The target is a dinitrogenase iron-molybdenum cofactor biosynthesis domain-containing protein from Desulfurobacteriaceae: MIIAIPTDIPGEKLLTTFGTSPAFLKINTETGEKEIIRNIYACGGCSSGCTEGKNTADLLYENGVEGLLTKEIAESPFIKLLMKKITVYRIPPEVNTIEEAVELFIKGKIKISYSHF

The starting binder is an antibody Fv: VH: EVQLVQSGAEVKKPGASVKVSCKASGYGFTYLPTHWVRQAPGQGLEWIGGIIPILGETKYRQKFQGRVTMTADTSTSTVYMELSSLRSEDTAVYYCARISVGKNVVEVYYGFHVWGQGTLVTVSS VL: DVQVTQSPSSLSASVGDRVTITCRSSQSPLYRNGQNYFSWYLHKPGKAPQLLIYEISNRASGVPDRFSGSGSGTDFTLTISSLQPEDFATYYCMQSSNGRSTFGQGTKVEIK

Predicted structure:
Amino acid sequence: MIIAIPTDIPGEKLLTTFGTSPAFLKINTETGEKEIIRNIYACGGCSSGCTEGKNTADLLYENGVEGLLTKEIAESPFIKLLMKKITVYRIPPEVNTIEEAVELFIKGKIKISYSHF
Amino acid sequence: EVQLVQSGAEVKKPGASVKVSCKASGYGFTYLPTHWVRQAPGQGLEWIGGIIPILGETKYRQKFQGRVTMTADTSTSTVYMELSSLRSEDTAVYYCARISVGKNVVEVYYGFHVWGQGTLVTVSS
Amino acid sequence: DVQVTQSPSSLSASVGDRVTITCRSSQSPLYRNGQNYFSWYLHKPGKAPQLLIYEISNRASGVPDRFSGSGSGTDFTLTISSLQPEDFATYYCMQSSNGRSTFGQGTKVEIK
């Protein structure tokens, strides 16, 4: 499964929020491959990639992301991810490292943030 | 904060269809499932099915499959449940119900925290 | 579909009695996220159902401490520690699995 996690540019810190995160760590959970995706849609001082009609959810979709692990997300970006069939997983507030979050995800211990039936 | 307001009582003949509406106010309409539950006179609660409006995804209890259709209108924050080929045993109070979310939309509290007022549907000859 | 068996179907009790209602489900309500989608409801004629307990043991807002839920696997219990006059009602458990919800048949709690 291809997942993304909000992180700093070096990809070392677990960040709290989705839309303003400077980067995402993309992880293939089957192969262990990792890639840093710069968030060019973090508007309000972001790079030249801030254009009307595209957003951080488009970034994840274009990069083949199937799941987002995050501590927090606002309603509007959450809906945009749902429309792109990107599942959102809630990182528990006590988890402070990317390594911990990924381990919980692989063990099936991370809460799905939207209701399936 | 979140309220579910249903359409009024209906009287139908056997073989007809009924369409009950459930209008939501507050947050969560588009991405949270709206469930339908009924109670016939002298009977227990019976789950019918549900819909997630933004996805158009539905799930129905097997016994209603083929007779029930749930739809949503996101512009009016309204879910509809249509039950066709009505029989006398479909006489019941029909409720819509929903789950809740916390301060962060990723915090979901399962269980039907919010209920509509109910809609009596009477099927009689 | 999932079968949910609730016991007893009815009971007679006095104010102050301890009441125990059980449910057994043919499938576990445990989701891959580690949560059990199992809940208890109170229902009085002419009113909408009221959520009492969600996720096995969590009381809904405004539900008195005398209501408690417990259980694991496929076996679940609602306990009313000291029955009050307003507690005479019909009680339902509900479980969810595979995107479908199933109510137990109900337990009518009547005044002795």

The site spans a helical face (E75, F78, I79, L82, M83), the strand residues Y89 and R90, and the C-terminal stretch from F105 to F117. Target residues have no prefix, while H: and L: mark the antibody's heavy and light chains, each numbered sequentially. All structures and outcomes here are computed predictions, with no binding measured. Each mutant is built on and compared with the template, the best design so far.

The first mutant is H:T30->S + H:N104->P + L:R32->K. H:N104, in CDR-H3, hydrogen-bonds to the K71 backbone, while H:T30 grazes I79 and L:R32 grazes Y89 and G108. The score is essentially unchanged, so the template stays. Proline loses the hydrogen bond, which suggests that it matters little in this pose.

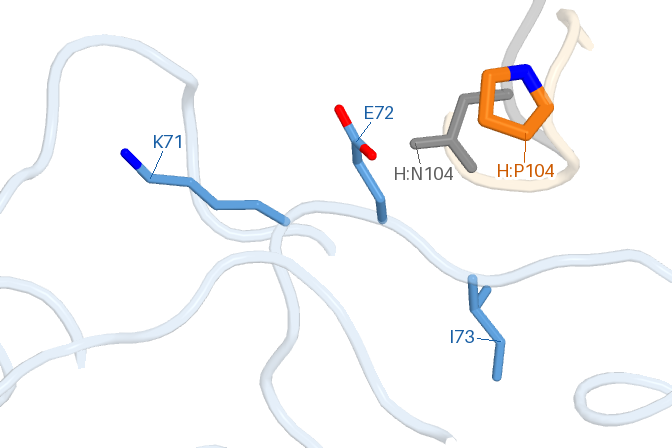
H:N104->P beside K71, E72 and I73, with the old side chain gray, the new one orange and target residues blue. Here and below, any dashes link polar atoms that lie close in one sampled model; only those that persist from model to model count as bonds in the text.

In H:V105->P + L:Q35->E, the outgoing CDR-H3 valine rests against I73, E75 and F78, and the CDR-L1 glutamine against K111. This mutant is superior by the score and becomes the template. Proline only brushes I73, glutamate lies against I112, and H:E57 gains a salt bridge to K85. Proline may steady the loop, though the pair's effects cannot be separated here.

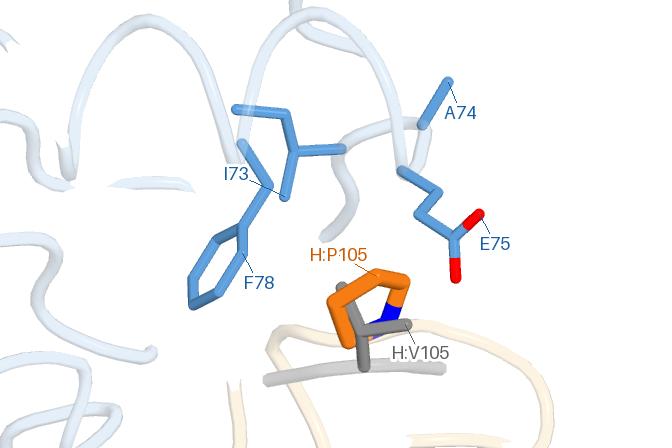
H:V105->P with I73, A74, E75 and F78.

H:Y110->F removes the hydroxyl from a CDR-H3 residue that touches K111 and hydrogen-bonds to the I112 backbone. The result is about level, and tyrosine stays. Phenylalanine contacts both residues, so the hydroxyl appears dispensable.

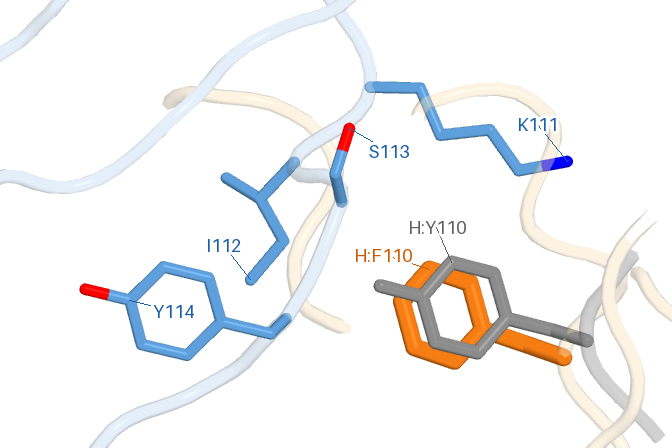
H:Y110->F alongside K111 through Y114.

L:N33->F replaces a CDR-L1 asparagine that only skims M1, Y89, F105 and I112. By the score it is superior, and it is carried forward. The ring settles among Y89, F105, G108, I110 and I112, and its backbone hydrogen-bonds to those of G108 and I112. Covering this largely hydrophobic patch probably explains the gain.

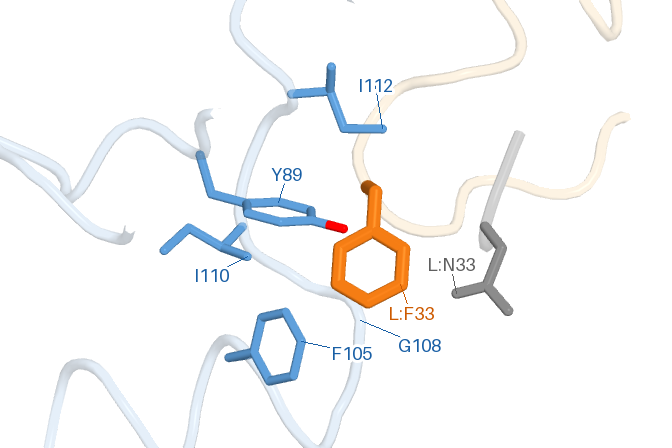
L:N33->F among Y89, F105, I110 and I112, with the old binder overlaid on the new pose.

H:N104->P + L:F33->N takes that ring off its patch and replaces an asparagine that now touches E72 and bonds to the I73 backbone. The mutant is far inferior by the score. It cannot be placed reliably on the target, leaving no contacts to interpret. Losing the ring is the likelier cause, since an earlier template tolerated this proline.

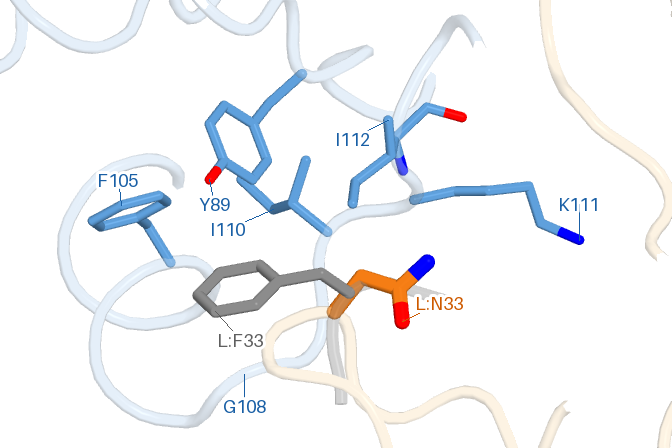
L:F33->N with Y89, F105, I110 and I112.

Next comes H:T30->S + H:V108->Q + L:E35->N. The threonine grazes I79, the CDR-H3 valine touches S113 and bonds to K111 through its backbone, and the glutamate leans on I112. The trio proves superior by the score and is adopted. H:Q108 hydrogen-bonds to S113, S115 and the Y114 backbone, while L:N35 fits against K111, I112 and Y114 and bonds to the I112 backbone. H:S30 still only grazes I79, so the gain plausibly comes from the two amides pairing with polar groups on the target's tail.

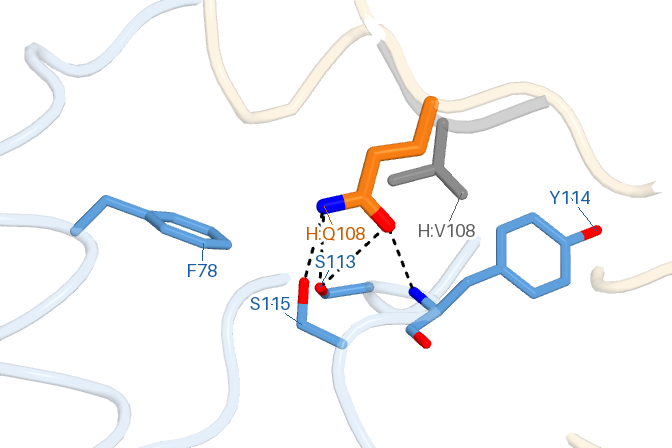
H:V108->Q near F78, S113, Y114 and S115.

L:R32->K + L:N35->Q alters that asparagine and an arginine that now lies against I112 and H116, hydrogen-bonding to H116 and the F117 backbone. The score rates this mutant inferior. Lysine finds no lasting contact, and glutamine keeps only its packing against I112. Although both substitutions are conservative, reach and hydrogen-bond geometry seem to matter.

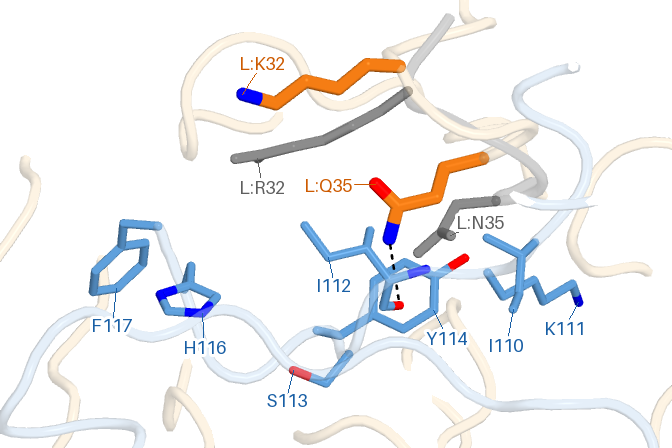
L:N35->Q and L:R32->K with tail residues including I112, Y114, H116 and F117.

H:I99->N + L:F33->N + L:N35->Q changes a CDR-H3 isoleucine resting on Y114, the ring on the Y89/F105 patch and the asparagine bonded to I112. It is inferior by the score. H:N99 hardly reaches Y114 and L:N33 touches just I112, though L:Q35 bonds to the I112 backbone and Y114. Lost hydrophobic packing is a likely cost.

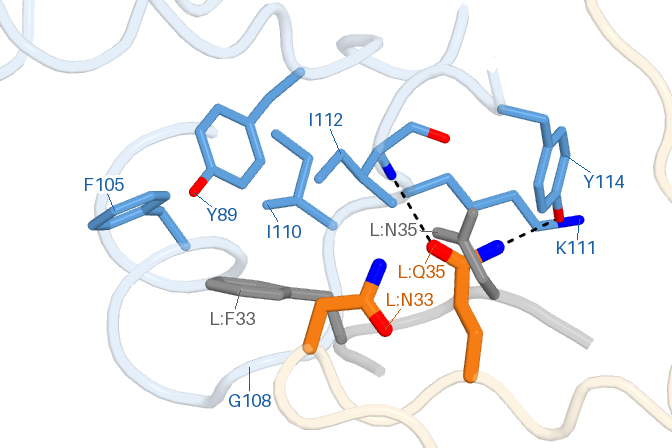
L:N35->Q and L:F33->N around Y89, F105, I112 and Y114.

In H:Q108->V + H:Y110->N + L:N35->Q, all three outgoing residues touch Y114, and the two amides hydrogen-bond to the tail. This combination comes out inferior by the score. Valine returns to its contacts with K111 and S113, while the other two make only glancing contact. The missing hydrogen bonds may be responsible, as valine's side chain can form none.

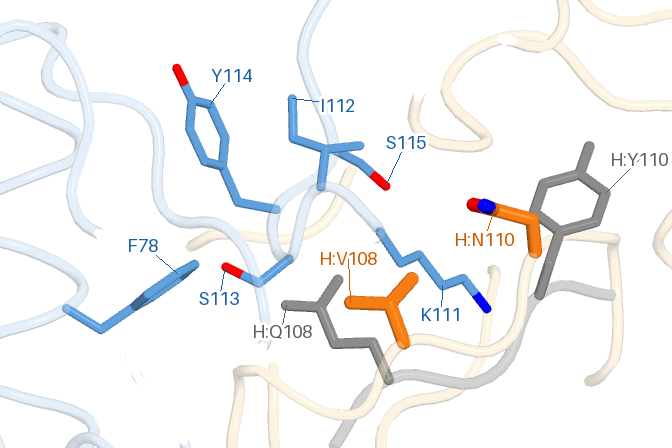
H:Q108->V and H:Y110->N with F78 and K111 through S115.

H:P105->V reverts a proline that now sits against I73, A74, E75 and F78. By the score, the reversion is inferior. Valine still touches E75 and F78 and makes a backbone bond to I73, but loses the packing against I73 and A74. This isolates a benefit of proline, perhaps from its ring's fit or its restraint of the loop.

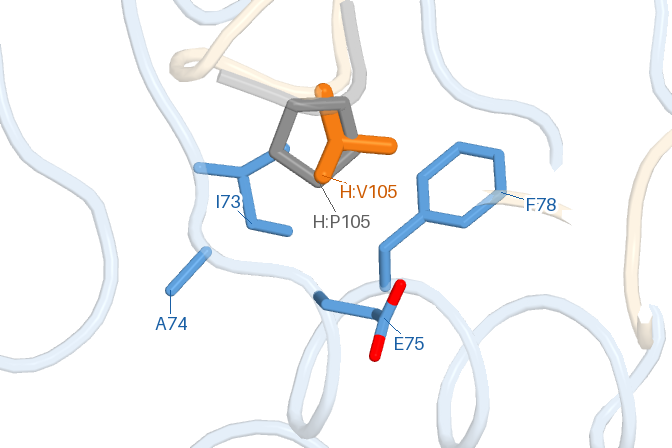
H:P105->V against I73, A74, E75 and F78.

H:Y110->N, on its own, swaps out the ring lying against Y114. The score is practically tied, and the template stands. Asparagine also touches Y114, suggesting that the earlier triple containing it suffered from its other substitutions.

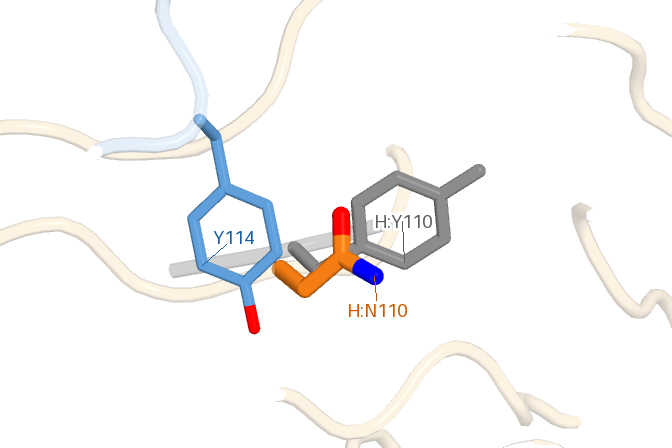
H:Y110->N next to Y114.

H:Q108->K + L:G99->F replaces the glutamine bonded to S113, Y114 and S115, along with a CDR-L3 glycine that brushes F117. The pair is inferior by a wide margin. Lysine keeps only the S113 bond of those three, phenylalanine meets H116 and F117, and L:R32 loses its hold on I112 and F117. Lysine's side chain cannot accept hydrogen bonds, and the new ring may crowd the tail, so either could be responsible.

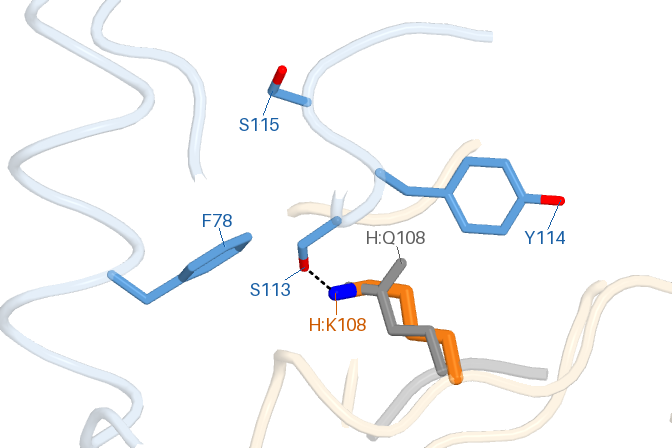
H:Q108->K near F78, S113, Y114 and S115.

H:Y31->W + L:R32->N + L:F33->Y involves a CDR-H1 tyrosine on E75, F78 and I79, the arginine holding H116 and F117, and the ring on the hydrophobic patch. The score places it as inferior. Both new aromatics keep most of the old packing, but L:N32 makes only a backbone bond to G108, and H:31 loses its backbone bond to S115. A looser grip on the tail is one plausible reason.

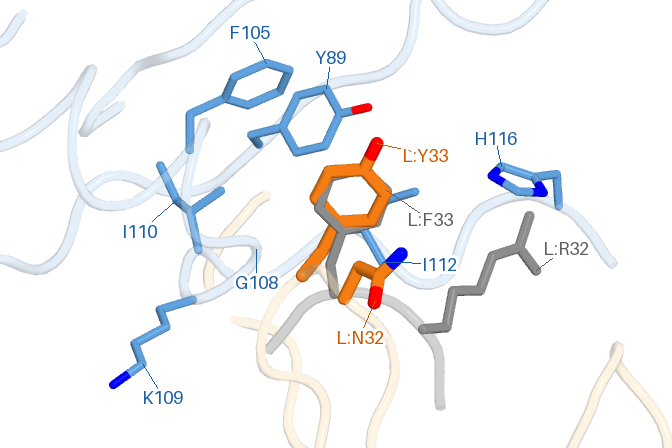
L:F33->Y and L:R32->N with Y89, F105, G108, I110 and H116.

In H:P105->Y + L:N36->T, the outgoing proline contacts I73, A74, E75 and F78, and the CDR-L1 asparagine bonds to Y114 through its backbone. The mutant is greatly inferior by the score. Tyrosine reaches only E75, and threonine has no stable partner. The bulky ring may not fit proline's niche, although the light-chain change could also contribute.

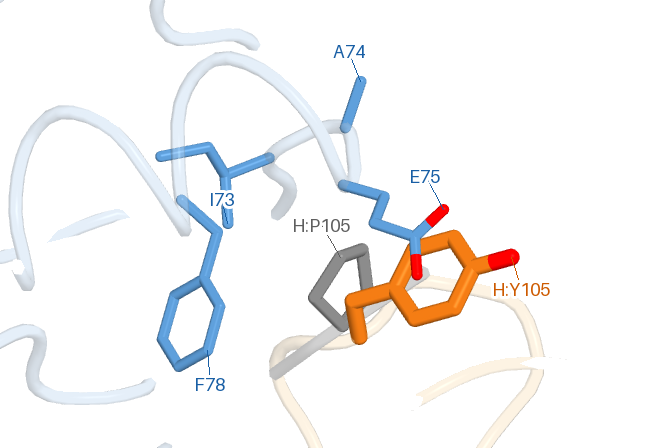
H:P105->Y beside I73, A74, E75 and F78.

H:I52->S shrinks a CDR-H2 side chain nestled against H116 and F117. This single substitution is far inferior by the score. Serine still touches F117 and adds a bond to Y114, but the H116 contact goes, as do CDR-H3 contacts with K71, I73 and Y114. Isoleucine's nonpolar bulk probably positions the tail and supports the wider interface.

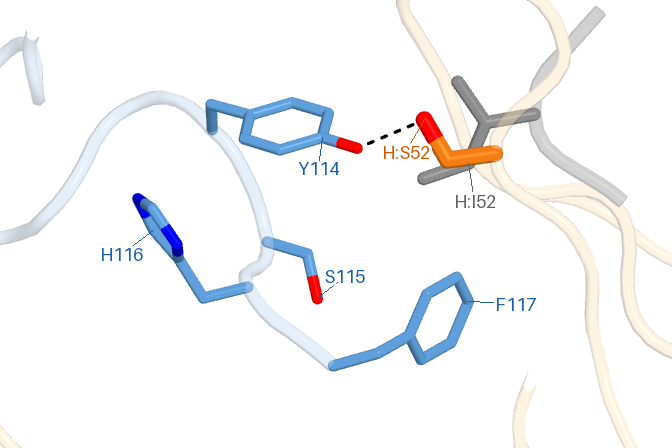
H:I52->S with Y114 through F117.

H:Q108->V + L:R32->K + L:N35->Q replaces three residues whose hydrogen bonds together span I112 to F117. The outcome is inferior by the score. Valine contacts K111 and S113, lysine touches G108, and glutamine touches I112. None keeps its predecessor's bonds, which likely explains the decline.

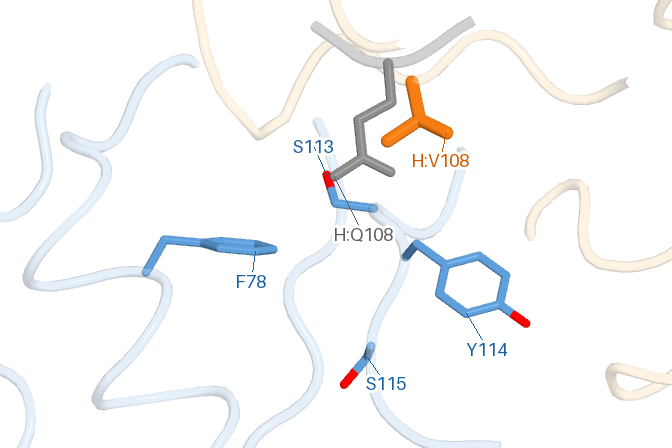
H:Q108->V with F78, S113, Y114 and S115.

H:S30->G + L:N36->Y changes the CDR-H1 serine that grazes I79 and the asparagine whose backbone bonds to Y114. By the score, this mutant is inferior. Neither new residue holds a contact, and nearby L:R32 and L:G34 lose bonds to F117 and I110. Tyrosine may distort CDR-L1, but its effect is not isolated from the glycine's.

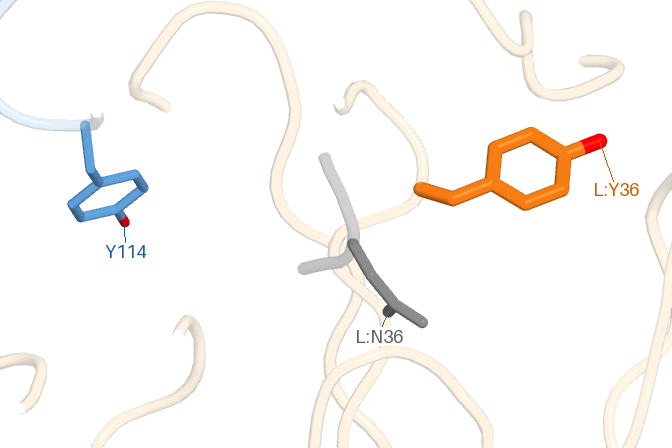
L:N36->Y near Y114.

The best design overall is the sixth mutant, which differs from the start by H:T30->S + H:V105->P + H:V108->Q + L:N33->F + L:Q35->N. It is far superior to the start by the score, and its interface is predicted with confidence.

Its sequence is: VH: EVQLVQSGAEVKKPGASVKVSCKASGYGFSYLPTHWVRQAPGQGLEWIGGIIPILGETKYRQKFQGRVTMTADTSTSTVYMELSSLRSEDTAVYYCARISVGKNPVEQYYGFHVWGQGTLVTVSS VL: DVQVTQSPSSLSASVGDRVTITCRSSQSPLYRFGNNYFSWYLHKPGKAPQLLIYEISNRASGVPDRFSGSGSGTDFTLTISSLQPEDFATYYCMQSSNGRSTFGQGTKVEIK

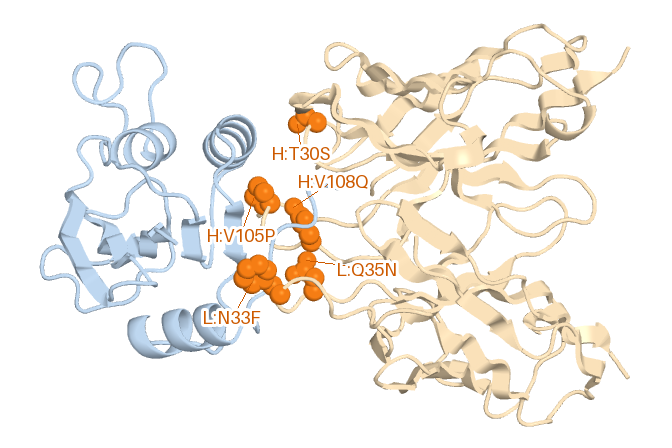
The final complex, with the target pale blue, the binder pale orange and side chains that differ from the start as orange spheres.

Against this target, the predictions favor three nonpolar anchors, each supported by a single substitution: phenylalanine at L:33 on the Y89/F105/I110 patch, proline at H:105 against I73, A74, E75 and F78, and isoleucine at H:52 against H116 and F117. Around them, H:Y31, H:I54 and H:L55 cover the helix, and the acidic H:E107 and L:E55 pair with R90 and K111, although none of these five is tested alone.

Along the tail, the predictions favor hydrogen-bonding side chains of a particular reach: glutamine at H:108, asparagine at L:35 and arginine at L:32, with asparagine retained at L:36. That evidence comes from combined substitutions and is less certain. H:110 is permissive, accepting phenylalanine or asparagine. The changes to avoid are small polar residues at L:33 or H:52, replacing the H:105 proline, and swaps that give up hydrogen bonds to the tail's S113 through F117, however conservative they look.